Mutating a nanobody against L-rhamnose mutarotase

The target, L-rhamnose mutarotase from Lentisphaerota (possibly one domain of it): MIRKAFYMEIQPGRIAEYTRVHNPIPEELAAIIKRHGVHNYSIFHHPGTNAMFGYMEIESEEEFAKIGSYECCHKWWKQMTENLVCAAPGADKAKEEEMNEVFHLD

The starting nanobody: QVQLVESGGGLVQAGGSLRLSCAASGRTSSKYDIGWFRQAPGKEREIVGAIEHFWGYIYYADSVRGRVTISRDYAQNTVYLQMNSLKPEDTAVYYCAARSNGGYFDDSDDDGYAYWGQGTQVTVSS

In silico complex, binder last:
Amino acid sequence: MIRKAFYMEIQPGRIAEYTRVHNPIPEELAAIIKRHGVHNYSIFHHPGTNAMFGYMEIESEEEFAKIGSYECCHKWWKQMTENLVCAAPGADKAKEEEMNEVFHLD
Amino acid sequence: QVQLVESGGGLVQAGGSLRLSCAASGRTSSKYDIGWFRQAPGKEREIVGAIEHFWGYIYYADSVRGRVTISRDYAQNTVYLQMNSLKPEDTAVYYCAARSNGGYFDDSDDDGYAYWGQGTQVTVSS
């Protein structure tokens, strides 16, 4: 499996709502993510800076990249702009940055 | 390095359809966000839409939303822009561009696109 990580930032005062709507995420959203080979998906919050880190393990990059075509995912990402920092007003999805792996131990 | 080659432009009547292709050279082209841009004479270049490499998120500018579709063929390293219900105001040179650093999608987002194709002309006659 391929390890993937990404960075986001939570808006001040929004972590409680973000946490609430992810526990659990909608069933359709979860099904799509799992169908496309995503495993061990966690999102971590750093309270001191409001940095957010997503970690997951994927079966293939091609299958993973199909997730972005689903209307269910677009609606979810649009909803998350209420909680996450965006690069501009009116964005349809919050700012995300892919991270590089610098260490791994099995 | 990525090289991008657009094709599929041409003359079409209003209400018609065209599919543009952006062929990327290199096995790392799947690691790039691919954006479609257009520039009409006397106007600033504007984003039409883009496909993000990580989730495969697809963005469309409001001016074309509902009339265009972006898709990717991983085997061919090609990104397509399907345009329907074309209007004379869609007349422009269309460019594809690549960005390796995860970017942000909005109507002003051409930052970080380091690699550009030569462009393909689309002309929509009334």

The site on the target combined strand residues (Lys4, Phe6, Met56), helical residues (including Phe64, Gly68, His74 and Trp77) and a charged loop running from Ala87 to Glu98. The nanobody met it with Lys31 in CDR1, His53, Phe54, Trp55 and Tyr57 in CDR2, Tyr104 in CDR3 and the framework residue Tyr74. Numbering is sequential along each chain rather than by an antibody scheme, and all mutations are in the nanobody.

Every structure and every verdict on binding here came from computation, not experiment. The starting nanobody served as the first lead.

The first design carried Lys31→Glu + Trp55→His. Lys31 formed a salt bridge with target Glu61 but lay near the like-charged target Lys4. Trp55 packed against the target's Phe6, Tyr41, Met56, Phe64, Ile67 and Trp77, hydrogen bonded to its Glu96, and made a backbone hydrogen bond with its Gly68. The design scored far below the lead, and the model could not place it reliably. Reversing a charge and shrinking the ring in a hydrophobic pocket could each have contributed.

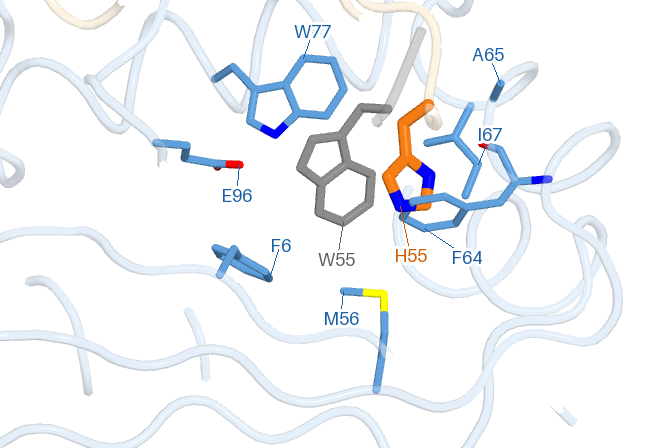
Trp55→His, laid onto the earlier pose near target Phe6, Phe64 and Trp77, with the old side chain gray, the new one orange and target residues blue. Only one of the repeated predictions is pictured each time, with dashes for its possible hydrogen bonds; the text follows the consensus of the predictions, so the two can differ.

Next came Phe54→Leu + Gly56→Ala + Tyr57→His + Asp106→Pro. Phe54 rested on the target's Lys4, Phe6, Phe64 and Glu98, and Tyr57 on its His74, Trp77 and Lys93. Gly56 grazed target Ala65, Gly68 and Ser69, while Asp106 had no steady partner. By the model, this design was much less likely to bind. Its pose was uncertain, and no single mutation could be blamed.

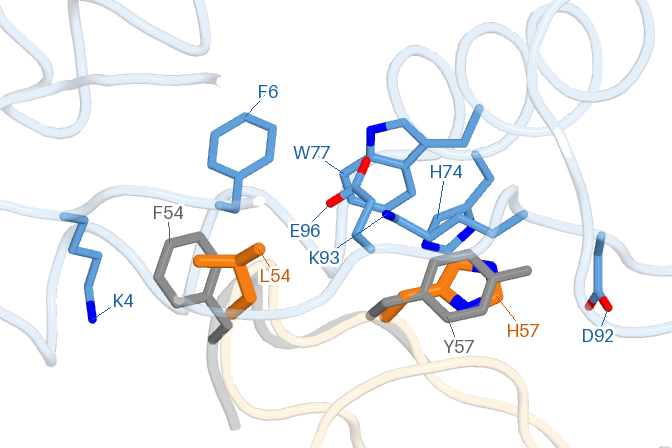
Phe54→Leu and Tyr57→His with target Phe6, His74, Trp77 and Lys93.

Phe54→Leu was then made alone, removing the ring that lay against target Lys4, Phe6, Phe64 and Glu98. It scored about level with the lead and was not kept. Leucine retained all those partners but Lys4 and added target Glu96, so an aliphatic side chain apparently sufficed here. The nanobody's Glu52 gained a salt bridge with target Lys93, while its Tyr104 lost target Ala88 and Ala91.

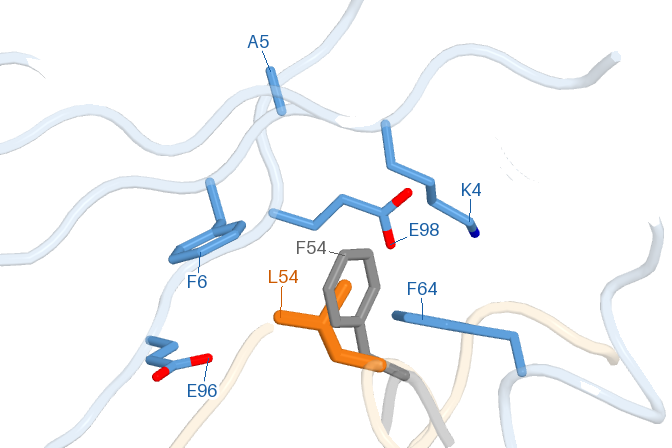
Phe54→Leu with target Lys4, Phe6, Phe64 and Glu98.

Gly56→Thr + Gly102→Tyr replaced two glycines, the first skimming target Ala65, Gly68 and Ser69 and the second target Glu96. The pair scored below the lead and gave no dependable pose. Glycine fits tight spaces and permits unusual backbone angles, and either position may have needed that.

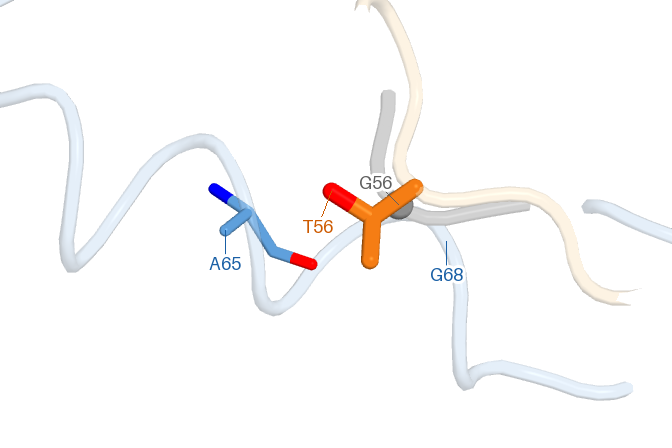
Gly56→Thr with target Ala65 and Gly68.

In Ile58→Leu + Ser108→Arg, the isoleucine only brushed target Gly68 and His74, and the serine had no regular contact. The model judged this design more likely to bind, and it became the current lead. Leu58 packed on target Ser69, and Arg108 just reached target Ala88. Leucine's different branching may have suited the helix surface, though the mutations were not separated. Meanwhile, the nanobody's Tyr104 lost target Ala88, and its Asp107 neared the like-charged target Asp92.

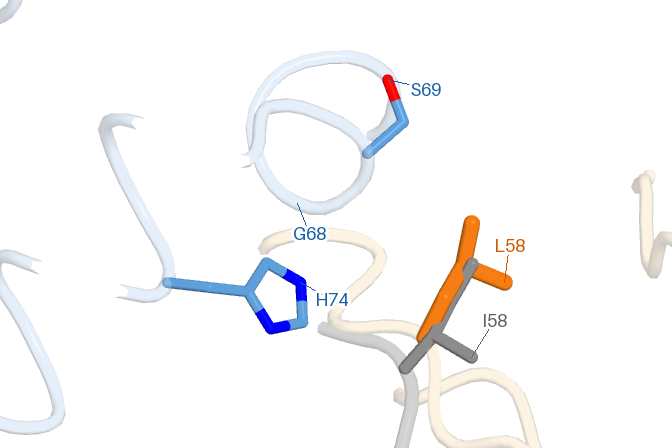
Ile58→Leu with target Gly68, Ser69 and His74.

Phe54→Leu was repeated on this background, where the ring still touched target Lys4, Phe6, Phe64 and Glu98. This time it scored below the current lead. Leucine again lost target Lys4, and the nanobody's Lys31 lost its salt bridge. The nanobody's Glu52 paired with target Lys93 but also approached the acidic target Glu96. These shifts in charge pairing may explain why a previously neutral mutation now carried a cost.

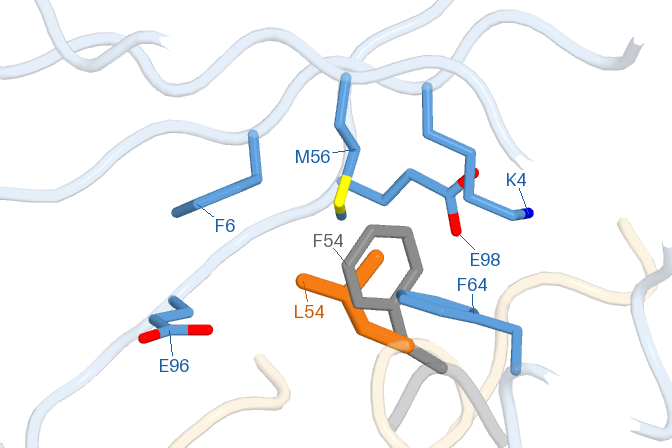
Phe54→Leu with target Lys4, Phe6, Phe64 and Glu98.

Phe54→Leu + Ala114→Asp combined removal of the same ring with a change at a CDR3 position that had no steady contact. The result was less likely to bind than the current lead, by the model. Leu54 touched only target Phe6 and Phe64, Asp114 found no partner, and the nanobody's Glu52 again sat near both target Lys93 and Glu96. Nothing suggested that the aspartate compensated.

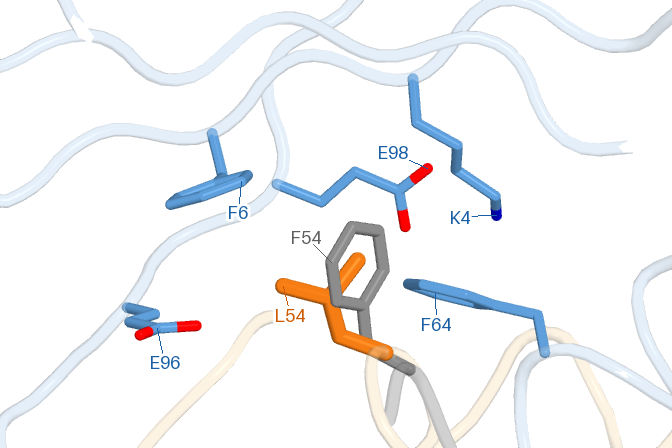
Phe54→Leu with target Phe6, Phe64 and Glu98.

Gly56→Glu + Gly103→Asn altered the glycine beside target Ala65, Gly68 and Ser69 and another that lightly touched target Glu96 and Glu97. The design fell far below the current lead, with no reliable placement. Glutamate may have crowded the helix, or asparagine may have disturbed CDR3.

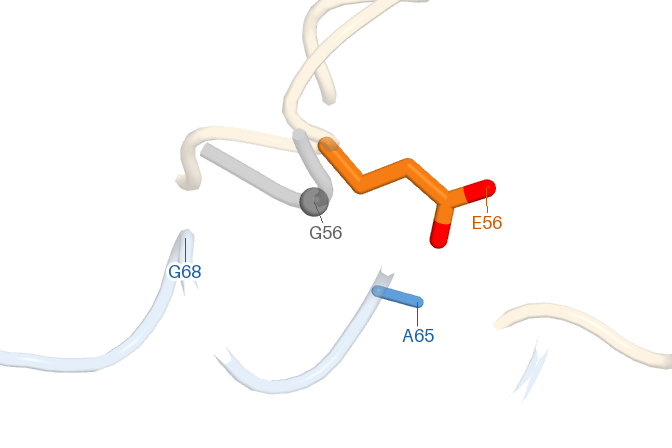
Gly56→Glu with target Ala65 and Gly68.

With Gly56→Ile + Leu58→Thr, the same helix-facing glycine changed along with the leucine resting on target Ser69. Binding was predicted to be much less likely, and the pose was unresolved. A branched side chain at 56 may not have fitted, while threonine offered less hydrophobic surface at 58.

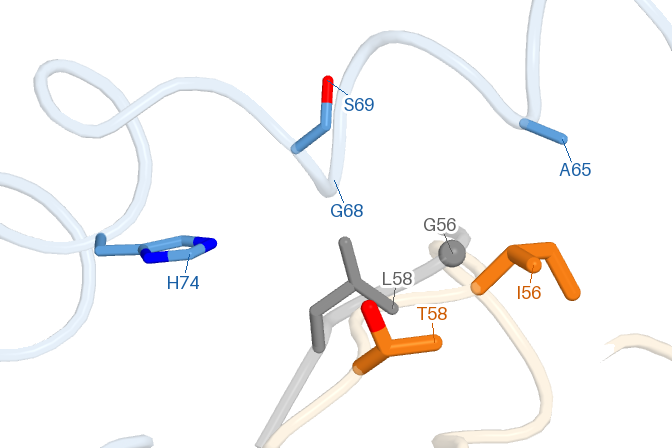
Gly56→Ile and Leu58→Thr with target Ala65, Gly68, Ser69 and His74.

Glu52→Met changed a CDR2 residue that had no steady target contact in the current lead. It scored above that lead and replaced it. Methionine made no steady contact either, but its surroundings shifted. The nanobody's Phe54 gained target Met56 and Glu96 while losing Lys4, and its Asp106 packed on target Ala88. Its Lys31 lost the salt bridge, and its Trp55 lost target Phe6. Removing a negative charge near an acidic target loop may have helped, though the contacts did not settle the cause.

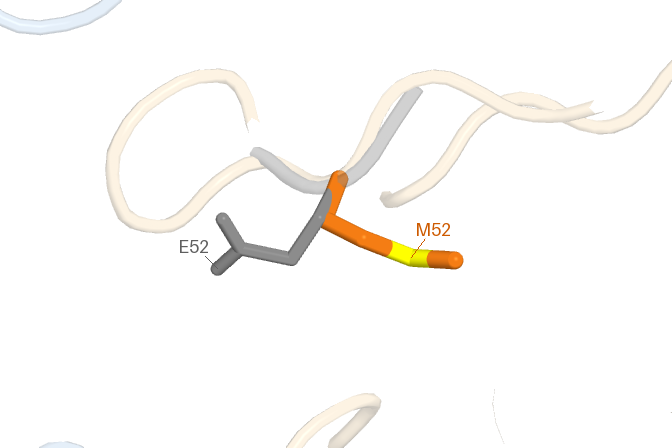
Glu52→Met, with no target residue close enough to be drawn.

The next design was Phe54→Leu + Gly56→Pro. Phe54 now touched the target's Phe6, Met56, Phe64, Glu96 and Glu98, and Gly56 still grazed its helix. The model rated the design far less likely to bind and found no convincing pose. Proline's rigid backbone could have distorted CDR2, but leucine may have shared the cost.

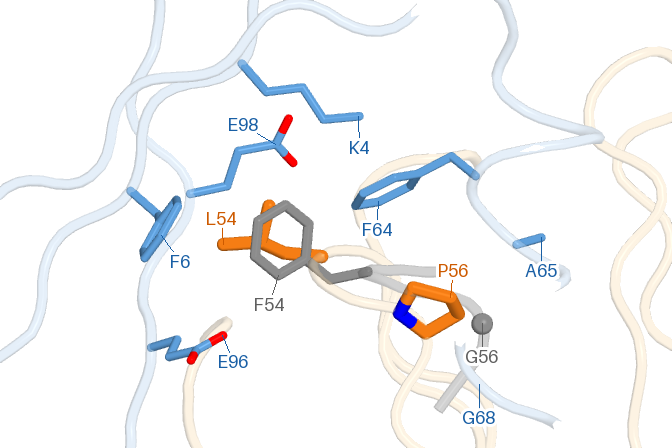
Phe54→Leu and Gly56→Pro with target Phe6, Phe64, Ala65 and Gly68.

Thr28→Asn + Phe54→Leu + Tyr57→Phe + Asp107→Tyr involved all three CDRs. Thr28 had no steady partner, Phe54 held the contacts just described, Tyr57 lay against target His74, Trp77 and Lys93, and Asp107 brushed target Lys93. The combination scored above the current lead, and all four mutations were carried forward.

Phe57 kept the tyrosine's partners and added target Asp92, whose backbone also formed a hydrogen bond with Tyr107. Leu54 packed only on target Glu96 and Glu98, and Asn28 stayed uninvolved. Elsewhere in the nanobody, Trp55 regained target Phe6 and His53 hydrogen bonded to target Lys4, although Leu58 left target Ser69 and Asp73 neared the like-charged target Glu62. Exchanging an acid for a hydrogen-bonding aromatic beside target Asp92 plausibly helped, but no mutation could be credited alone.

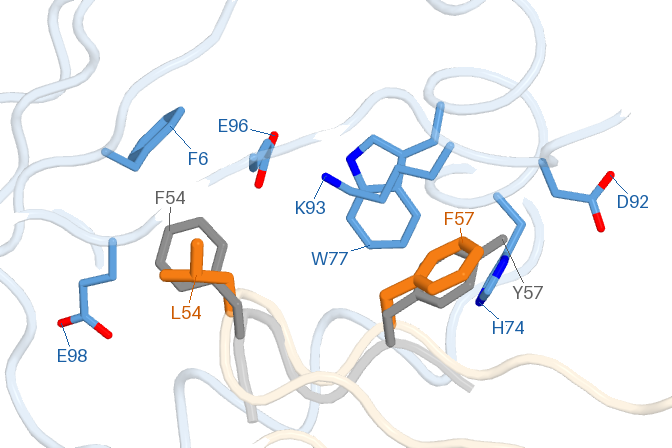
Phe54→Leu and Tyr57→Phe with target His74, Trp77, Asp92, Glu96 and Glu98.

Gly56→Leu was a single mutation at the glycine now skimming target Phe64, Ala65 and Gly68. It scored far below the current lead. Leucine did pack on target Ala65, but the nanobody's His53 lost its bond to target Lys4 and its Tyr74 lost target Glu61. The side chain probably held the loop away from the helix, which would fit the poor results of the other designs that replaced this glycine.

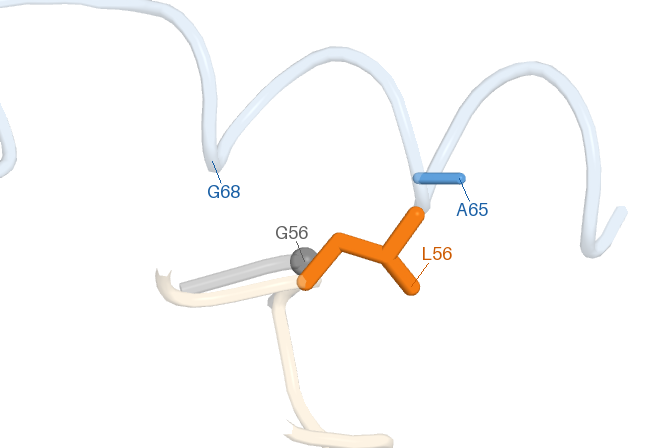
Gly56→Leu with target Ala65 and Gly68.

Trp55→Glu + Arg108→Leu changed the tryptophan in the target's hydrophobic pocket and the arginine, which by now hydrogen bonded to the backbone of target Pro89 and Gly90. By the model, binding became much less likely, and no pose was trustworthy. Burying a carboxylate among nonpolar residues is usually costly, and leucine's side chain cannot donate hydrogen bonds, so both may have hurt.

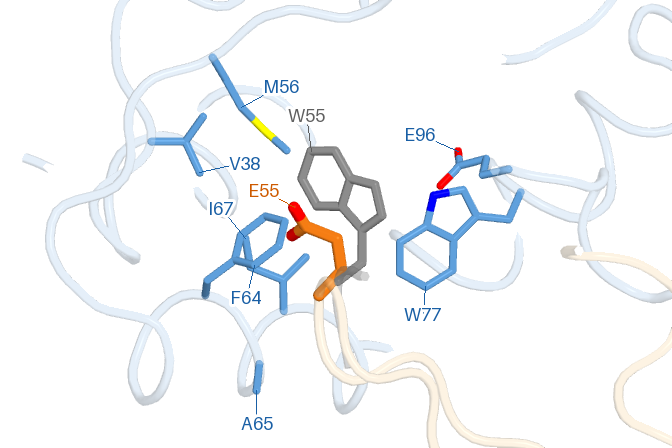
Trp55→Glu, laid onto the earlier pose near target Met56, Phe64, Ile67 and Trp77.

Trp55→Leu, on its own, put an aliphatic residue where the indole touched target Phe6, Tyr41, Met56, Phe64, Ile67, Trp77 and Glu96. The design scored well below the current lead, a large drop. Leucine kept target Phe64, Ile67 and Trp77 and the backbone bond with target Gly68, but lost the rest, including the hydrogen bond to Glu96. Hydrophobicity was evidently insufficient without the indole's size or its hydrogen-bond donor.

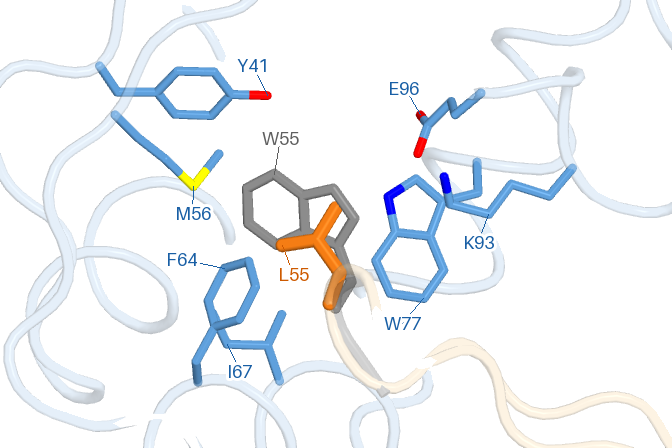
Trp55→Leu with target Tyr41, Met56, Phe64, Ile67 and Trp77.

Another design combined Gly56→Lys + Tyr59→Asn + Tyr104→Phe + Asp106→Leu. Gly56 bordered the target helix, Tyr59 and Tyr104 lightly touched target Asp92 and Ala87 respectively, and Asp106 packed on target Ala88. It was far less likely to bind, by the model, and lacked a settled pose. Crowding at 56 was a reasonable suspect, although the other mutations were not tested separately.

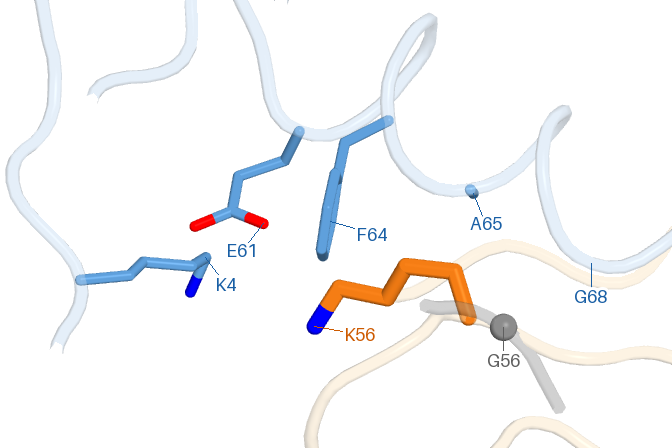
Gly56→Lys with target Phe64, Ala65 and Gly68.

Phe57→Leu + Tyr104→Glu + Phe105→Ser + Tyr107→Leu replaced four aromatics. Phe57 packed on target His74, Trp77, Asp92 and Lys93, Tyr104 and Phe105 grazed target Ala87, and Tyr107 bonded to the backbone of target Asp92. The score dropped far below the current lead's. Leu57 lost target Asp92, Leu107 had no steady contact, Ser105 still grazed target Ala87, and Glu104 sat near the like-charged target Glu97. The nanobody's Arg108 also lost its bond to target Gly90. Together, these changes probably loosened the hold on the target loop.

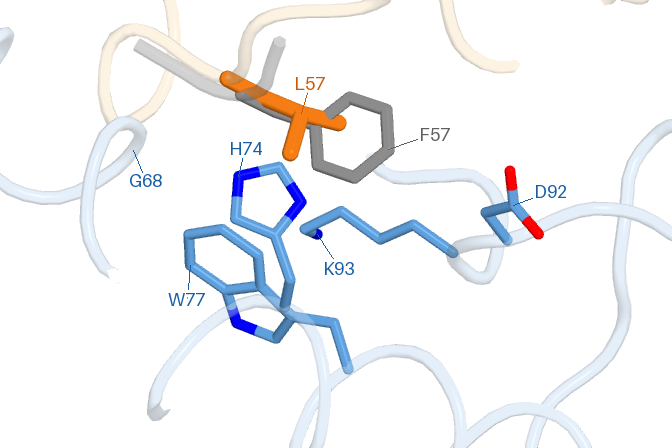
Phe57→Leu with target His74, Trp77, Asp92 and Lys93.

Trp55→Tyr + Phe105→Trp exchanged the aromatic in the target's pocket and the one brushing target Ala87. This design scored below the current lead. Tyr55 kept much of the packing and hydrogen bonded to target Tyr41 and Glu96, but lost target Phe6. Trp105 still only brushed target Ala87, and the nanobody's Tyr74 lost a backbone hydrogen bond involving target Glu62. The decline was milder than with leucine, suggesting that a large hydrogen-bonding ring was a partial substitute for the indole.

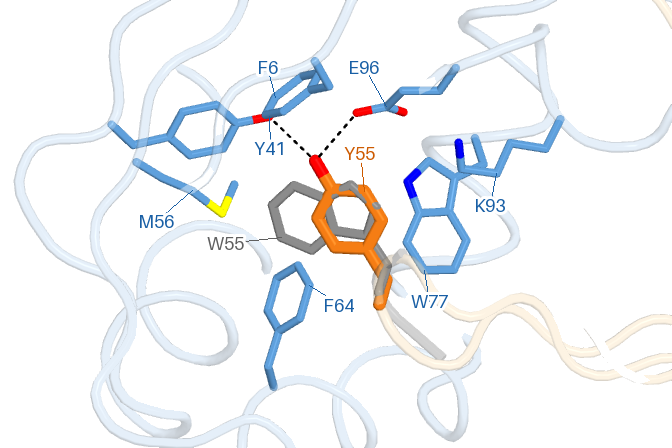
Trp55→Tyr with target Phe6, Tyr41, Phe64, Trp77 and Glu96.

Leu54→Asn + Trp55→Gln + Asn101→Lys + Gly102→Tyr altered CDR2 and CDR3 together. Leu54 packed on target Glu96 and Glu98, Trp55 filled the pocket, Asn101 packed on target Glu98 and bonded to its backbone, and Gly102 skimmed target Glu96 and Glu97. The model found this design much less likely to bind and could not position it with confidence. Losing the indole probably mattered, but its share could not be separated.

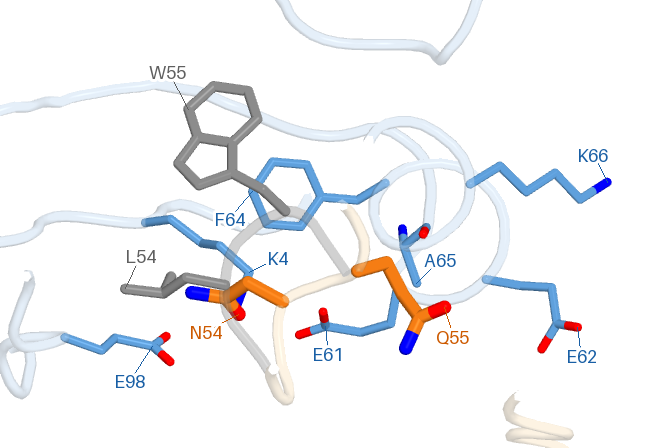
Trp55→Gln and Leu54→Asn, laid onto the earlier pose near target Lys4, Phe64, Ala65 and Glu98.

The best design overall carried Thr28→Asn + Glu52→Met + Phe54→Leu + Tyr57→Phe + Ile58→Leu + Asp107→Tyr + Ser108→Arg. It scored far above the starting nanobody and had a confidently predicted interface.

Its sequence: QVQLVESGGGLVQAGGSLRLSCAASGRNSSKYDIGWFRQAPGKEREIVGAIMHLWGFLYYADSVRGRVTISRDYAQNTVYLQMNSLKPEDTAVYYCAARSNGGYFDYRDDDGYAYWGQGTQVTVSS

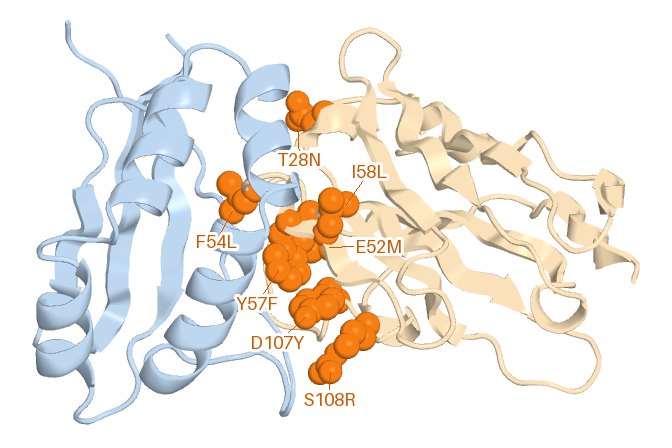
The whole final complex, with the target pale blue, the nanobody pale orange and the side chains that differ from the start shown as orange spheres.

Against this target, the predictions favored tryptophan at nanobody position 55, filling the pocket around target Phe64 and Trp77 and hydrogen bonding to target Glu96. They favored glycine at 56 against the helix, and the leads all kept an aromatic at 57 against target His74, Trp77 and Lys93. Position 54 accepted phenylalanine or leucine depending on its neighbors, and methionine was preferred to glutamate at 52.

Around that core, the best design relied on hydrogen bonds, many to the target's backbone: His53 with target Lys4 and Glu98, Asn101 with target Glu98, Gly103 with target Glu96, Tyr107 with target Asp92, and Arg108 with target Pro89 and Gly90. Its framework Tyr74 packed on the helix at target Glu61, Glu62 and Ala65. The predictions argued against a smaller residue at 55 or a side chain at 56 and, more tentatively, against stripping aromatics or adding negative charge opposite the target's acidic loop.